# Side-chain changes in a minibinder against carbon monoxide dehydrogenase subunit G

A helical methionine, flanked by valines and glycines, marks the site studied here on subunit G of carbon monoxide dehydrogenase from Bacillota. Nearby lie a strand edge, a loop and several basic side chains. The structures are models, so read every effect on binding as a prediction rather than a measurement.

Target sequence: MQVAGSQKIAAPVETVWACLNDQEVLARCTPGCKQLTRVDEDQYEAELELGIAAIRGRYKGRIAIEDKEPPNRYRLNIEGEGGPGFVRASLVLDLEPQGDGTLLKYQGEAQVGGPVASIGQRVLGGVAKMIMGQFFGGLAREIEQRKAG

Starting 85-residue binder: GTFIFGDIRVDLDVEKLPGNLALPHGKIYKNGVKLFSLIIKMDRNRQSFKLFADVLVAYLEEIATPEQVAYLRRKIEEKLDAALN

The binder lays its fourth strand beside target Ala53 and its helix across target Arg122 to Met130. All changes are in the binder, and each mutant is built on and compared with the current lead, initially the starting design.

## Met42 to Ser, Asp43 to Glu and Tyr59 to Leu

Predicted binding is much weaker, and no reliable complex emerges. In the current lead, loop residue Met42 covers target Met130 and Gln134, Asp43 pairs with target Arg141, and helical Tyr59 rests on target Val123. Smaller side chains at 42 and 59 may leave nonpolar surface uncovered.

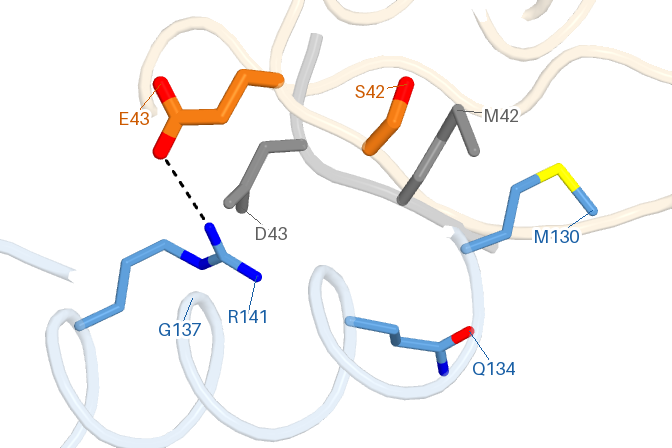
Asp43 to Glu and Met42 to Ser near target Met130, Gln134 and Arg141, with old side chains gray, new ones orange and target residues blue. In every panel, a dashed line is a polar contact in that particular model; only those that persist from model to model count as bonds in the text.

## Leu21 to Val, Leu38 to Phe, Leu51 to Asp and Val55 to Ile

Computed binding goes down sharply, leaving the placement uncertain. All four original side chains touch the target: Leu21 at Arg141, Leu38 at Ile52 and Met130, Leu51 at Lys129, and Val55 at Gly126, Val127 and Met130. Added bulk at 38 or 55 could crowd the interface, but no change is isolated.

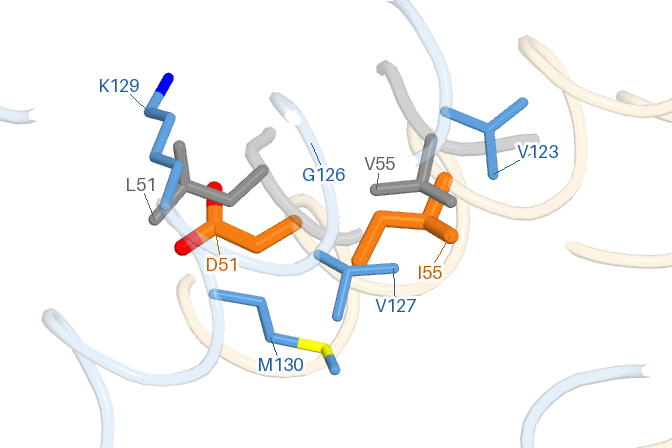
Val55 to Ile and Leu51 to Asp beside target Gly126, Val127, Lys129 and Met130.

## Leu21 to Phe, Phe36 to Trp, Ser37 to Ala and Ser48 to Thr

This mutant is predicted to bind more weakly. The larger rings at 21 and 36 keep the same partners, and Thr48 makes no lasting contact. Ala37 retains the backbone hydrogen bond to target Ala53 but loses serine's bond to target Arg56, while binder Phe52 leaves target Met130. Either loss could contribute.

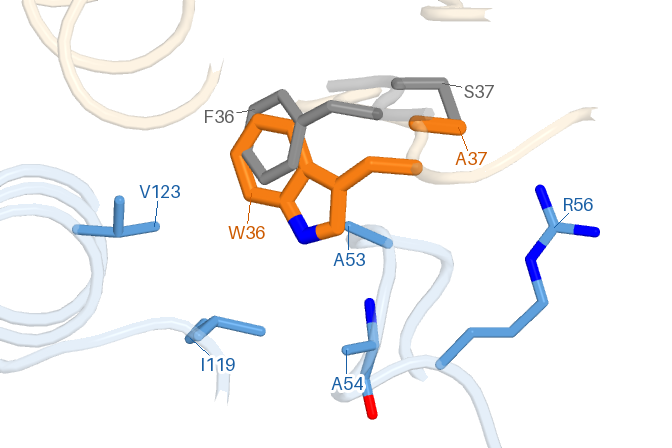
Phe36 to Trp and Ser37 to Ala near target Ala53, Arg56 and Val123.

## Ser48 to Asp, Val55 to Ala and Glu61 to Asp

Computed binding goes down with these helix changes. Ala55 still touches target Met130 but no longer reaches Gly126 or Val127, and the shorter Asp61 loses the salt bridge to target Arg122. New bridges, from Asp48 to target Arg141 and Glu62 to target Arg122, apparently do not compensate.

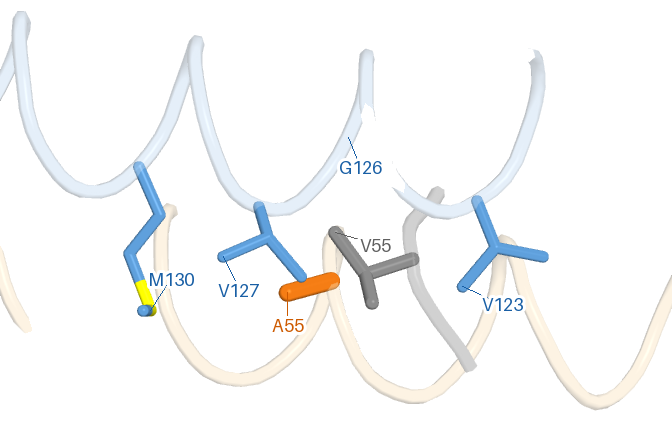
Val55 to Ala facing target Gly126, Val127 and Met130.

## Tyr59 to Gln

This change alone is predicted to be very damaging, and the binder has no dependable position. Tyrosine's ring lies against target Val123, a nonpolar surface that a flexible, polar glutamine probably covers poorly.

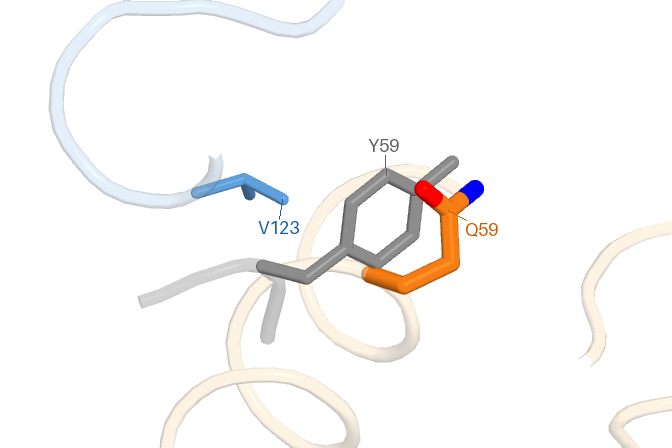
Tyr59 to Gln beside target Val123.

## Lys41 to Pro

Predicted binding is stronger, and the mutant becomes the current lead. Lys41 only grazes target Gln134, whereas proline sits against target Gly32. Binder Ile40 gains contact with target Leu50 and Ile131, and Ser37 bonds to the backbone of target Ala54, although Ala58 leaves target Arg122. Proline may stiffen the loop and help seat the adjoining strand.

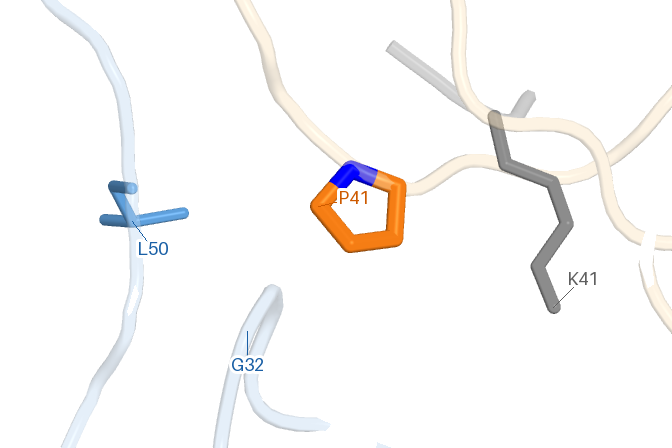
Lys41 to Pro near target Gly32 and Leu50.

## Ile39 to Ser, Ile40 to Val, Ser48 to Ala and Glu62 to Gln

Computed binding goes up, and all four changes are carried forward. Helical Gln62 hydrogen-bonds to the backbone of target Ile119, perhaps through the amide donor that glutamate lacks. Elsewhere contacts shrink: Ser39 keeps only its backbone bond to target Gly51, Val40 holds target Leu50 and Met130 but releases Pro31 and Ile131, and Ala48 loses a hydrogen bond to target Gln134. The contacts do not fully explain the gain.

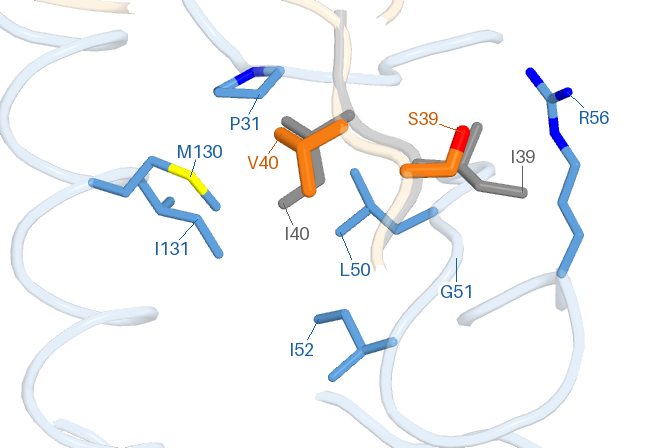
Ile40 to Val and Ile39 to Ser near target Pro31, Leu50, Gly51 and Met130.

## Lys34 to Leu, Ser37 to Pro and Leu51 to Asp

The combination is predicted to be highly advantageous and becomes the current lead. Pro37 nestles against target Ala53 and Ala54 while preserving the backbone bond to Ala53. Asp51 still touches target Met130 and turns a packing contact with Lys129 into a salt bridge, though binder Lys50 now lies near that like charge. Leu38 and Val40 gain target Ile52, Val40 releases target Leu50, and Leu34 has no stable partner.

Credit cannot be divided among the three. Asp51 also appears in the earlier mutant containing Phe38 and Ile55, so a grouped loss need not implicate every member.

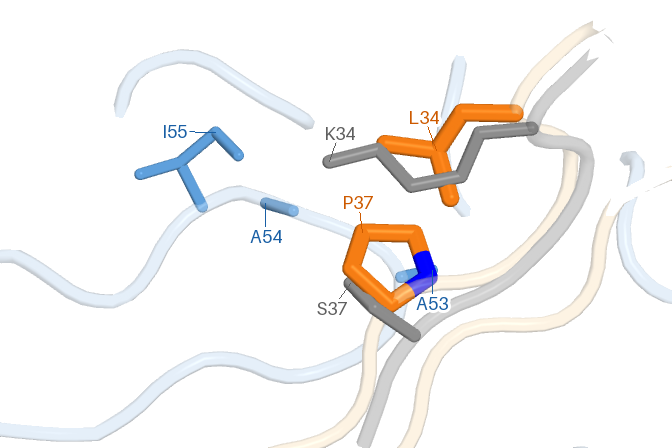
Ser37 to Pro and Lys34 to Leu beside target Ala53, Ala54 and Ile55.

## Pro37 to Lys, Ser39 to Lys, Met42 to Pro and Asn85 to Gln

Predicted binding is far weaker, and the binder shifts. Lys37 approaches the like charge of target Arg56, the backbone bonds to target Ala53 and Gly51 disappear, and Pro42 abandons target Met130 and Gln134. Position 85 stays out of the interface. Repulsion and lost strand pairing are plausible causes.

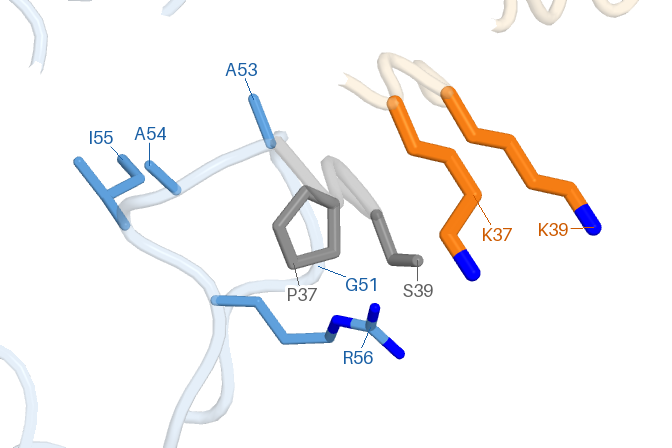
Pro37 to Lys and Ser39 to Lys near target Gly51, Ala53 and Arg56.

## Phe36 to Leu, Pro37 to Glu, Ala58 to Gly and Gln62 to Phe

Computed binding goes down steeply. Glu37 gains a salt bridge to target Arg56 but gives up proline's packing. Leu36 and Gly58 both lose target Val123, and Phe62 cannot replace the hydrogen bond to target Ile119. Matching a charge seems insufficient to offset these losses.

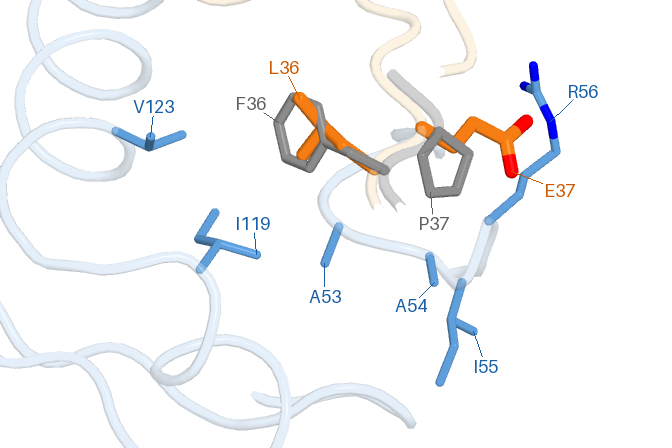
Pro37 to Glu and Phe36 to Leu near target Ala53, Arg56, Ile119 and Val123.

## Leu38 to Lys

The change is predicted to be severely damaging, with no convincing bound arrangement. Leu38 projects from the strand onto target Ile52, so lysine would probably bury a charge in nonpolar surroundings.

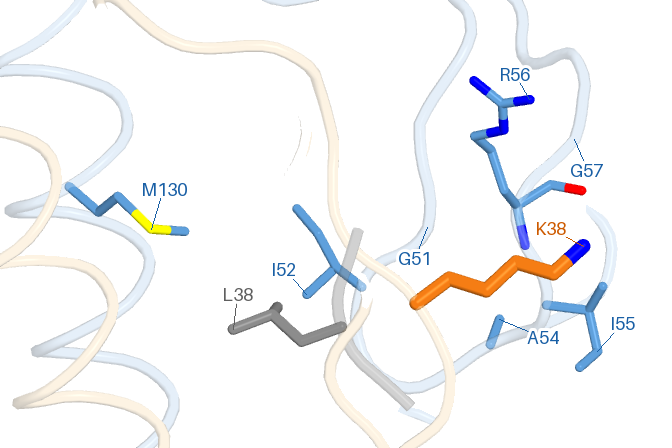
Leu38 to Lys near target Ile52 and Met130, with the mutant overlaid on the current lead's pose.

## His25 to Arg, Pro37 to Trp, Asp51 to Tyr and Val55 to Ile

This mutant's predicted binding is much weaker. Trp37 spreads over target Gly51 and Ala54 to Arg56, Ile55 keeps valine's partners, and Arg25 makes no persistent contact. Tyr51 packs against target Lys129 without a salt bridge, while Val40 leaves target Ile52 and Phe52 leaves target Met130. The extra bulk may disturb the central fit.

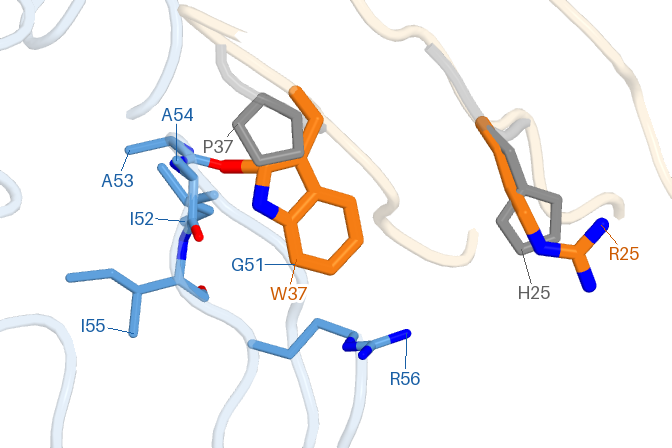
Pro37 to Trp and His25 to Arg near target Gly51, Ala54, Ile55 and Arg56.

## Pro41 to Tyr, Met42 to Gln, Ala48 to Tyr and Asp51 to Tyr

A large drop in computed binding follows. Tyr41 loses target Gly32, Gln42 leaves target Met130 and Gln134, and Tyr51 again forfeits the salt bridge. Tyr48 reaches target Gly133 and Gly137, apparently too little to make up for the loosened loop.

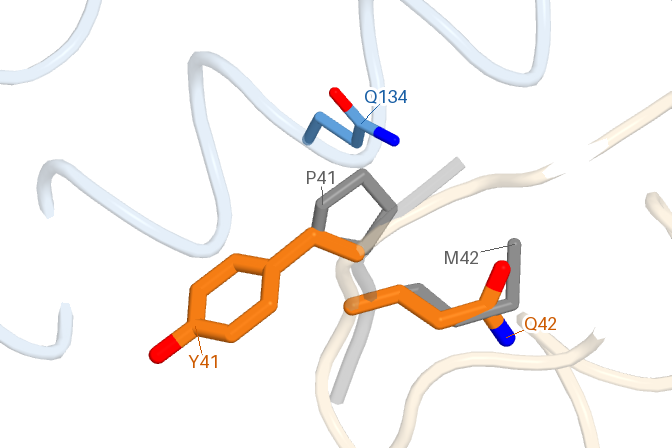
Pro41 to Tyr and Met42 to Gln near target Gln134, with the current lead overlaid on the mutant's pose.

## Tyr59 to Asn

Predicted binding is again far weaker, with no trustworthy placement. Like glutamine, asparagine substitutes a polar amide for the ring against target Val123. Together with the leucine-containing mutant, this suggests a need for a broad aromatic surface.

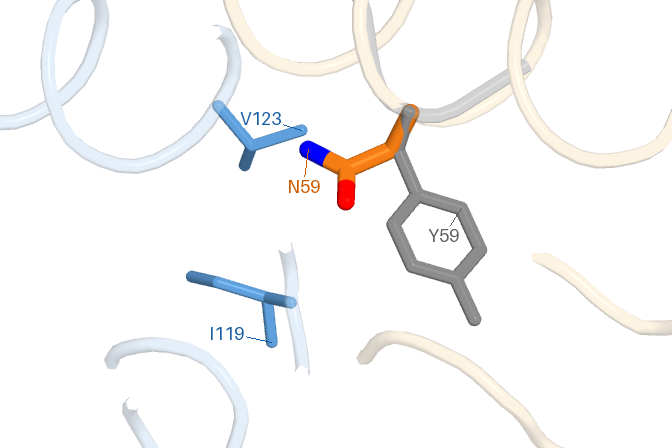
Tyr59 to Asn near target Ile119 and Val123, with the mutant overlaid on the current lead's pose.

## Ser39 to Thr, Asp43 to Glu, Ala48 to Gly and Glu61 to Lys

Computed binding goes down markedly. Thr39, Glu43 and Gly48 preserve their predecessors' contacts, but Lys61 loses the salt bridge to target Arg122. That charge reversal is the clearest suspect, although glycine could also destabilize the binder helix.

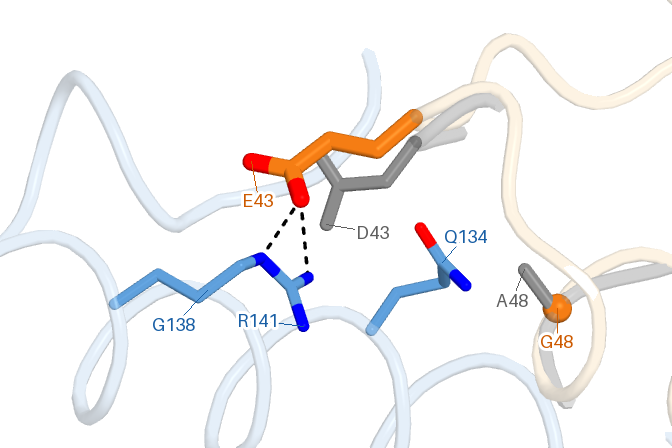
Asp43 to Glu and Ala48 to Gly near target Gln134, Gly138 and Arg141.

## Asp43 to Gly

By itself, this change is predicted to be highly damaging. Glycine loses the salt bridge and packing with target Arg141, plus a backbone hydrogen bond to target Gln134. Contacts also disappear at binder Phe36, Pro37 and Pro41, suggesting that aspartate steadies both the loop and the preceding strand.

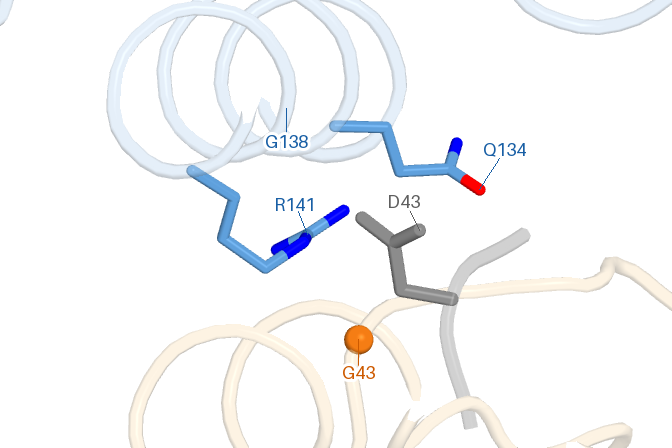
Asp43 to Gly beside target Gln134, Gly138 and Arg141.

## The resulting design

The best design overall carries Leu34, Pro37, Ser39, Val40, Pro41, Ala48, Asp51 and Gln62. Its predicted binding is far stronger than the starting design's, and its interface is modeled with confidence.

Final sequence: GTFIFGDIRVDLDVEKLPGNLALPHGKIYKNGVLLFPLSVPMDRNRQAFKDFADVLVAYLEQIATPEQVAYLRRKIEEKLDAALN

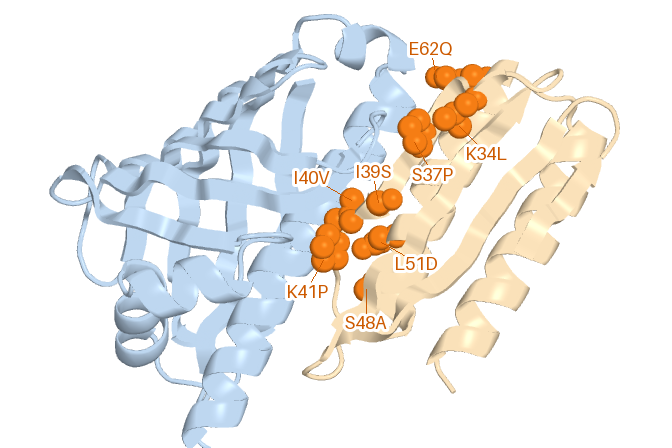
The final complex, with the target pale blue, the binder pale orange and side chains that differ from the start as orange spheres.

## What the predictions favor

The predictions favor a nonpolar center: binder Leu38 and Val40 against target Ile52, Met42, Phe52 and Val55 around target Met130, and Phe36, Ala58 and Tyr59 over target Val123. Backbone bonds from binder positions 37 and 39 align the strand, with proline favored at 41 and, in combination, at 37.

At the rim, they favor acidic binder residues at 43, 51 and 61, facing target Arg141, Lys129 and Arg122, and a hydrogen-bond donor at 62. Single changes argue most directly against a positive charge at 38, polar amides at 59 and glycine at 43. Grouped changes caution, less conclusively, against lysine at 37 or 61, replacing Met42, and trading close packing for added bulk or a new salt bridge.